Researcher: What surface does this minibinder cover on the bacterial glutathione transferase FosA?

The target sequence is MITGLNHLNLSVSNIEKSFSFYTQKLNCKPLAKWKRGAYLLAGDLWLCLSLKSNTDSQISSDYTHYAFTVTPEKLKWYRQNIEQLNLNLWQENTSEGDSLYILDPDHHKLELHIGNWQTRLAATKQNPYEDMIFFD

The starting binder is GDEELYAEVIRLRAEYGATDDPEEKFRIMGAMWKATDAVEDDEMWERADAIVSSIPAAEFSEIRDALQ

This is the structural model for those sequences.
């Protein structure tokens, strides 16, 4: 029986560039760094970086991404400072206050999100998606 | 080129240290990030990043909080 997500590992082309991105721009806590890897905390999430010799430089068209939690105040701050942080976006935000969609140095698709599953279920119970089923 | 970008990061770091204005500090940090991200040579990039990383993380949080 699974009890949680233990860690997330990202393959990166340059440890120093990714370490700086996650610690400086996303305020991840550094735990360890070495020639072929790094360990960080994104809040309580153990985030691992692993060096690989070849990376796909193309931005994938699929929706697969990783969402980090931010507060509404921090999301507003990120939106106001996209240019100053030199952030690259992979999707436009179509609803205010919910998310910002950014790329890391290796084009991993990231989301900064202000909600949680409880508030999403409460909202979608008021206005369900087509054929949506809820489980107790 | 890379040498001009690196020289710009050095100059910007000095400007950062010369001001107590949080808005100016943050503007200068943004300029340093842009210059560093534009460096193509990995060794030169690491030198520029080391300059930016000399700013403590706690100080960045203080600047952000002052601008809210």

Modeller: A mostly helical patch of FosA, with E16, K17, S20, Q24 and K25 on one helix, and W77, N81, Q84 and L85 on another. All structures and binding effects here come from computation, not measurement.

Researcher: Binder E46, in helix 3, lies against target E16. What is the predicted verdict on E46Y: tighter, looser or the same?

Modeller: Looser. The variant has no reliable pose, so contacts cannot explain why.

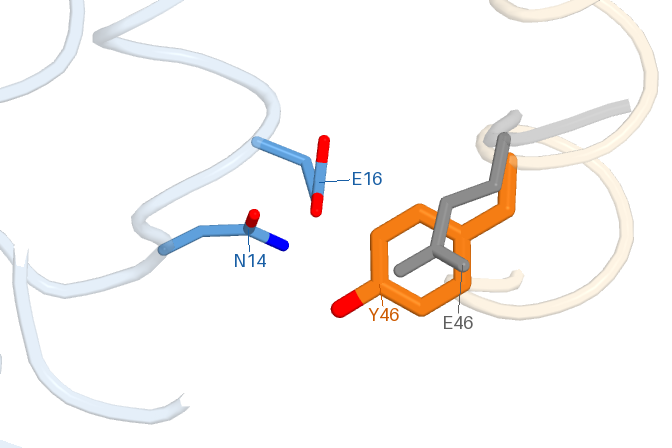
E46Y near target N14 and E16, with the old side chain gray, the new one orange and target residues blue. Each close-up shows one of several predicted models, with close polar atoms joined by dashes; the text counts only contacts that most of the models share.

Researcher: Binder E46 touches target E16, and binder S53 hydrogen-bonds to target Q24. Does E46H+S53Y make a better binder?

Modeller: No, a worse one is predicted, again with an uncertain pose. Tyrosine may be too bulky for the serine's place, but the two effects cannot be separated.

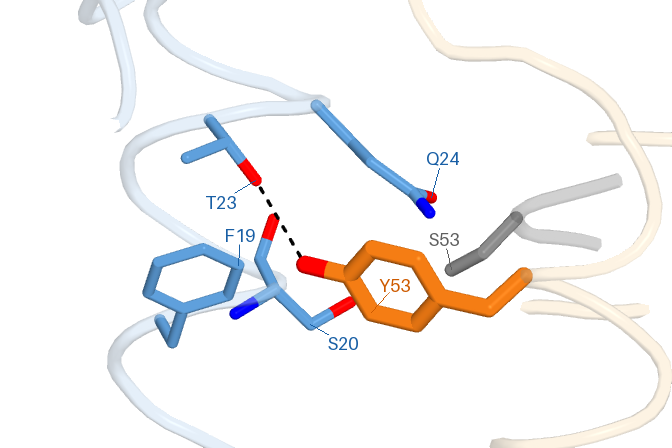
S53Y near target F19, S20, T23 and Q24.

Researcher: Binder K34 forms a salt bridge with target E83 and touches N86, while binder W45 rests on target E16 and K17. Gain, loss or no change from K34Y+W45F?

Modeller: A predicted loss, with no dependable pose. Removing the charge or shrinking the ring could be responsible.

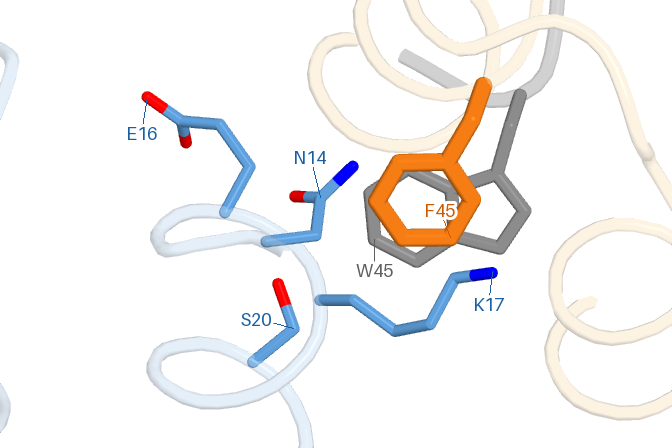
W45F near target N14, E16, K17 and S20.

Researcher: Binder D49 hydrogen-bonds to target S20, and binder R64, in helix 4, leans on target W77. Does D49N+R64Y reduce binding?

Modeller: No, it increases predicted binding and becomes the current lead. N49 keeps the bond to S20. Y64 hydrogen-bonds to the backbone of target Q24 and touches Q24, N27 and W77. Binder A57 also reaches target P30, though binder D42 and E46 lose their contacts. A rigid ring with a hydroxyl plausibly suits this spot, but neither replacement can take sole credit.

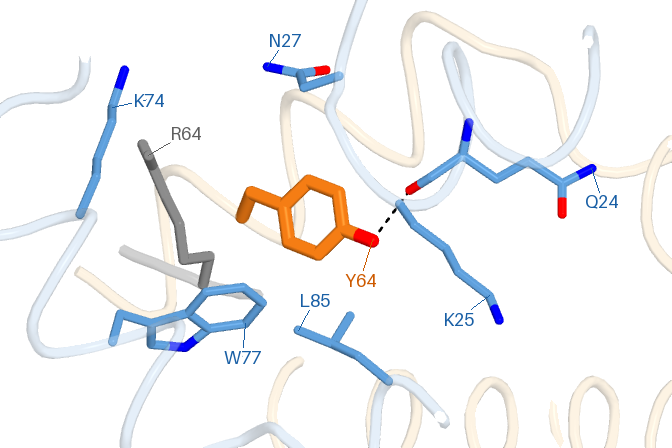
R64Y near target Q24, K25, N27, K74, W77 and L85.

Researcher: Binder W33, in helix 2, hydrogen-bonds to target Q24 and covers Q24, K25 and L85. Is W33L tighter, looser or the same?

Modeller: About the same in the prediction, so the current lead stays. Leucine gives up the hydrogen bond and L85 but still meets Q24 and K25, and binder D42 regains a salt bridge with target K17. Nonpolar contact may be enough here.

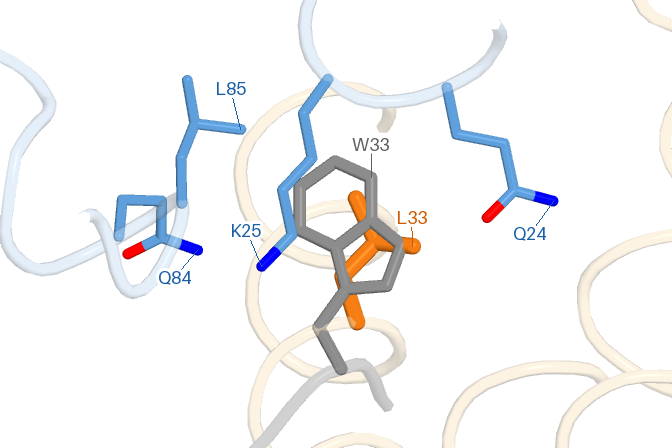
W33L near target Q24, K25, Q84 and L85.

Researcher: Binder F26, also in helix 2, sits against target W77, N81, Q84 and L85. Does F26L improve the binder?

Modeller: No, it is predicted to be far worse. Leucine reaches only W77, and a backbone hydrogen bond between binder R27 and target Q84 disappears. The broad ring probably spans this helical face as a smaller, branched side chain cannot.

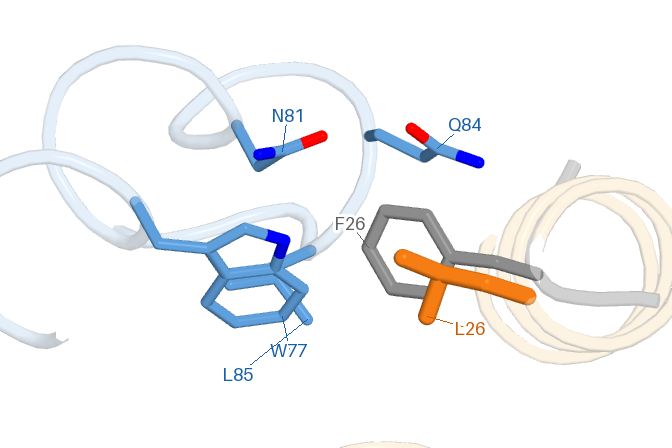
F26L near target W77, N81, Q84 and L85.

Researcher: Binder Y64 bonds to the target's Q24 backbone and touches Q24, N27 and W77. Gain, loss or no change from Y64W?

Modeller: A computed loss. Tryptophan lies against W77 and Q80, without the backbone bond. Binder A57 leaves target P30, and binder S61 loses its hydrogen bond to target N27. Tyrosine's hydroxyl may help position helix 4.

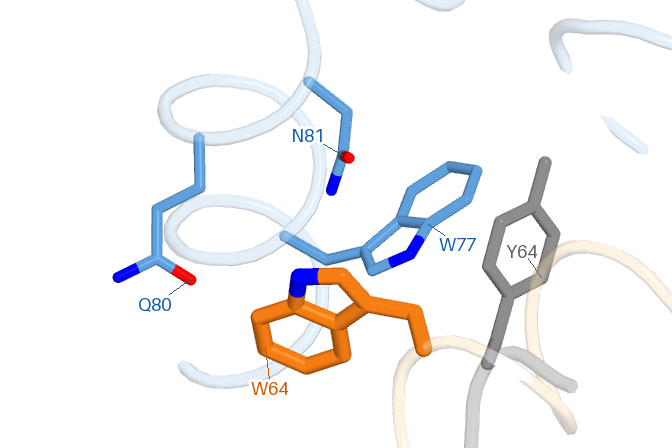
Y64W near target W77, Q80 and N81, with the old binder laid onto the new pose.

Researcher: Binder F60, in helix 4, rests against target Q24. Does F60S weaken binding?

Modeller: Yes, predicted binding drops sharply. Serine makes no lasting target contact, binder A57 loses target P30, and binder Y64 loses target N27. The ring may both cover Q24 and support its own helix.

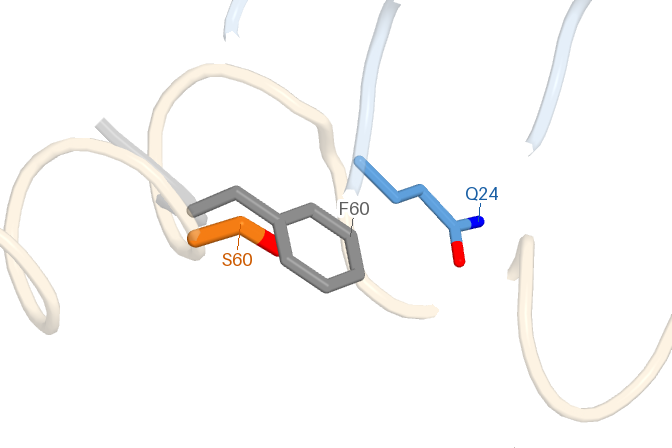
F60S near target Q24.

Researcher: And the verdict on F60K, replacing that same ring over target Q24?

Modeller: Far looser, as modelled. Lysine hydrogen-bonds to Q24, but binder W33 and S53 lose their own bonds to it, and contacts gained elsewhere do not compensate. Together with serine, this suggests the position needs nonpolar bulk more than a polar partner for Q24.

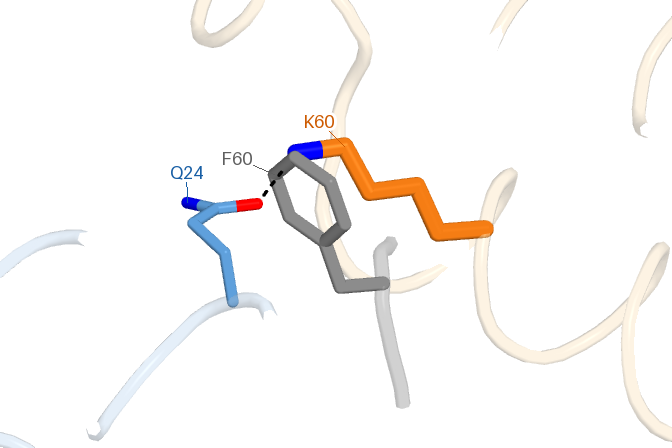
F60K near target Q24.

Researcher: Binder D65, in helix 4, has no persistent target contact. Does D65E make a better binder?

Modeller: Yes, it is predicted to, and this becomes the current lead. E65 shows no persistent contact either, so the interface does not explain the gain. Glutamate generally favors helices more than aspartate does, which might contribute.

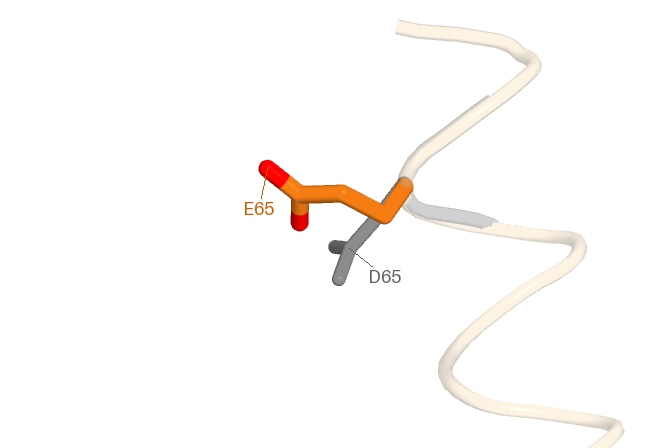
D65E, with no target residue close enough to draw.

Researcher: Binder W45, in helix 3, covers target E16 and K17. Gain, loss or no change from W45Y?

Modeller: A predicted loss. Tyrosine keeps K17 but loses E16. Tryptophan's larger ring system probably lies across the carbon portions of both charged side chains.

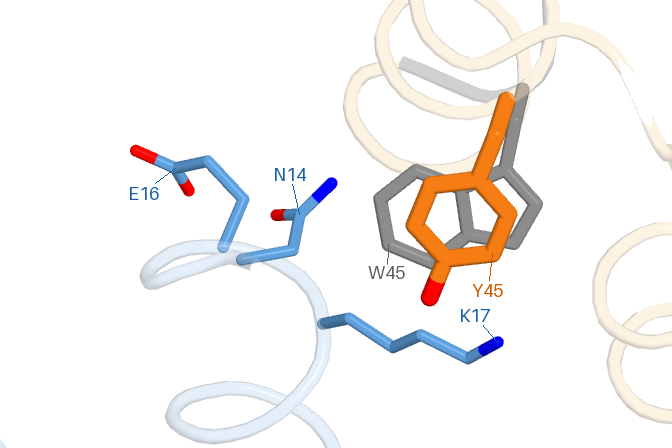
W45Y near target N14, E16 and K17.

Researcher: Binder V39 sits in a loop, without lasting target contact. Does V39A reduce binding?

Modeller: No, predicted binding holds, and the current lead is unchanged. Alanine also stays clear of the target. Binder D42 and E46 regain contacts while binder K34 loses target N86, apparently to little net effect.

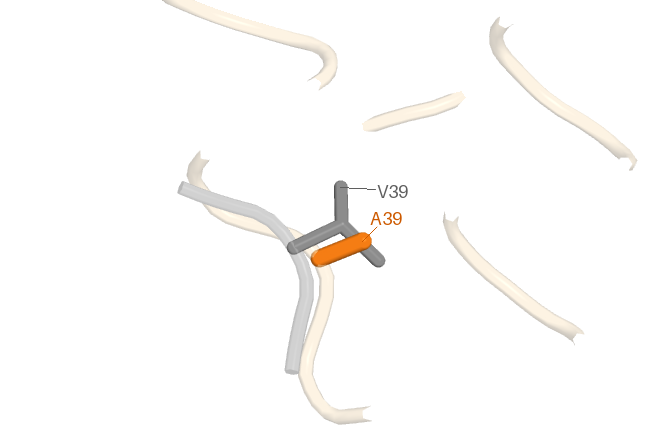
V39A, with no target residue close enough to draw.

Researcher: Binder A57, in helix 4, touches target P30. Is A57L tighter, looser or the same?

Modeller: Tighter in the prediction, making it the current lead. Leucine reaches T23 and Q24 as well as P30, although binder W33 eases off target Q24 and binder Y64 off target N27. The longer nonpolar side chain likely fills space that alanine leaves open.

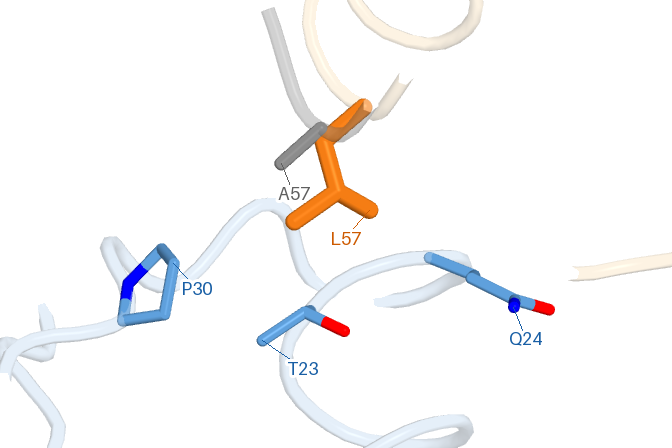
A57L near target T23, Q24 and P30.

Researcher: Binder Y64 now bonds to the target's Q24 backbone and touches W77. Does Y64W improve this lead?

Modeller: No, it is computed to be worse. Tryptophan meets K25, W77, Y78 and L85, but again lacks the backbone bond. Wider contact seems not to make up for that polar anchor.

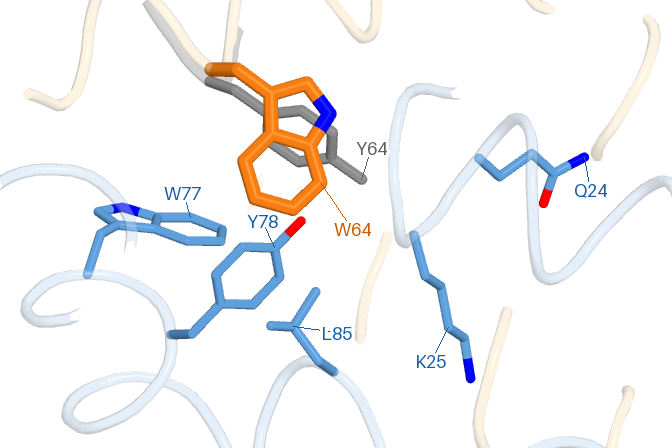
Y64W near target Q24, K25, W77, Y78 and L85.

Researcher: Binder L57 covers target T23, Q24 and P30, and binder F60 lies on Q24. Gain, loss or no change from L57A+F60S?

Modeller: A large predicted loss. A57 only grazes target N27, S60 has no stable contact, and binder S53 loses its bond to target Q24. This fits the separate comparisons at both positions, and probably reflects lost nonpolar cover around Q24.

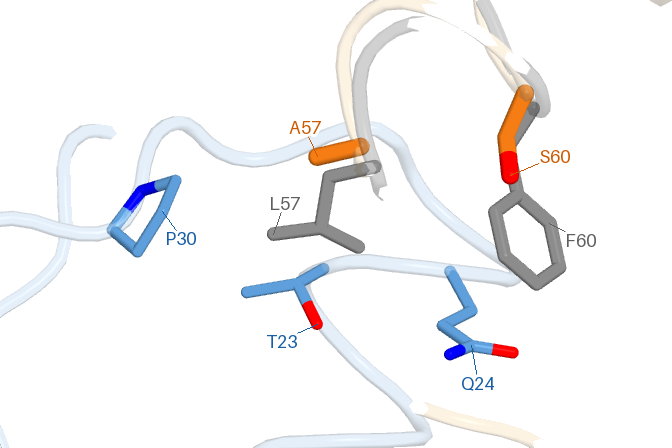
L57A+F60S near target T23, Q24 and P30.

Researcher: Binder W45 spans target E16 and K17, and binder L57 spans target T23, Q24 and P30. Does W45F+L57D reduce binding?

Modeller: Yes, predicted binding falls. F45 retains only K17, as tyrosine does, and D57 only P30. A smaller ring and a charge against a nonpolar spot could each hurt, but their shares are unknown.

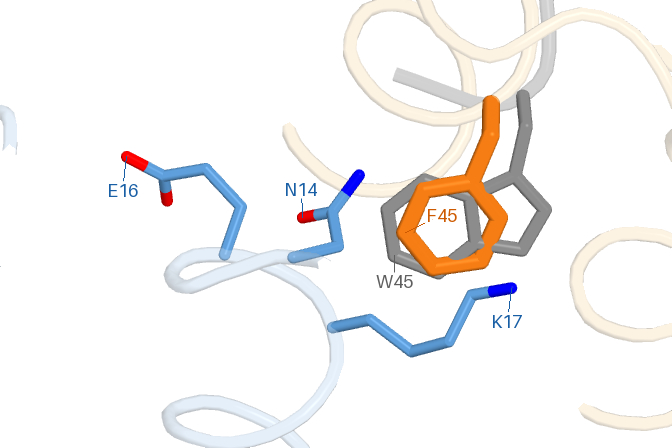
W45F near target N14, E16 and K17.

Researcher: In the current lead, binder F26 still meets target W77, N81, Q84 and L85. What is the verdict on F26L here?

Modeller: Predicted to be looser, though less drastically than before. Leucine holds W77 and Q84 but misses N81 and L85, again suggesting that it covers too little of this face.

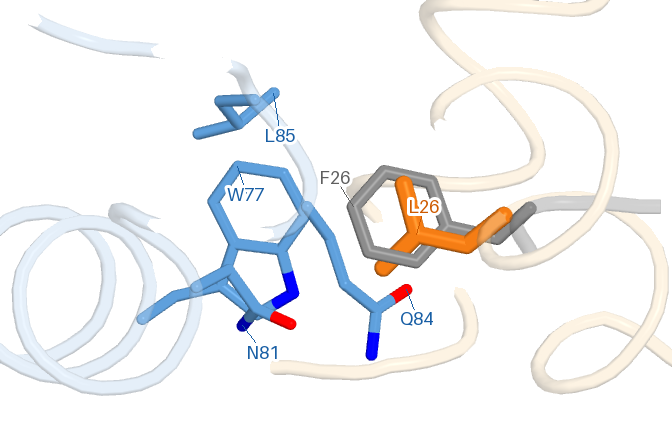
F26L near target W77, N81, Q84 and L85.

Researcher: Which design is best overall?

Modeller: The one carrying D49N+A57L+R64Y+D65E, predicted to bind far better than the start, with a confidently modelled interface. In this complex binder E65 does form a salt bridge with target K74, a possible reason for its benefit.

Its sequence is GDEELYAEVIRLRAEYGATDDPEEKFRIMGAMWKATDAVEDDEMWERANAIVSSIPLAEFSEIYEALQ

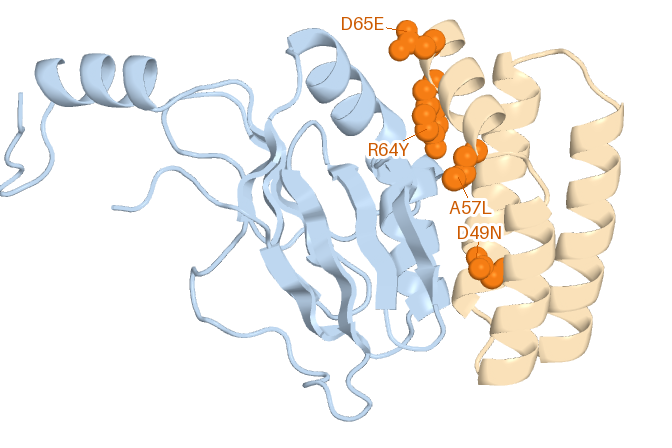
The final complex, with the target pale blue, the binder pale orange and side chains that differ from the start as orange spheres.

Researcher: What does this target want from a binder?

Modeller: The predictions favor nonpolar cover with well-placed hydrogen bonds. Binder F26 spans the target's W77 to L85 face, and binder W45 lies across target E16 and K17. Around target Q24, they favor phenylalanine at binder position 60, leucine at 57 to reach T23 and P30, and tyrosine at 64 to bond with the backbone. Glutamate is preferred to aspartate at 65. Binder N49 and S53 supply hydrogen bonds to target S20 and Q24, though their individual value is untested.

Binder position 33 tolerates leucine and 39 tolerates alanine. The predictions argue against smaller side chains at 26, 45 and 57, serine or lysine at 60, tryptophan at 64, and tyrosine at 46.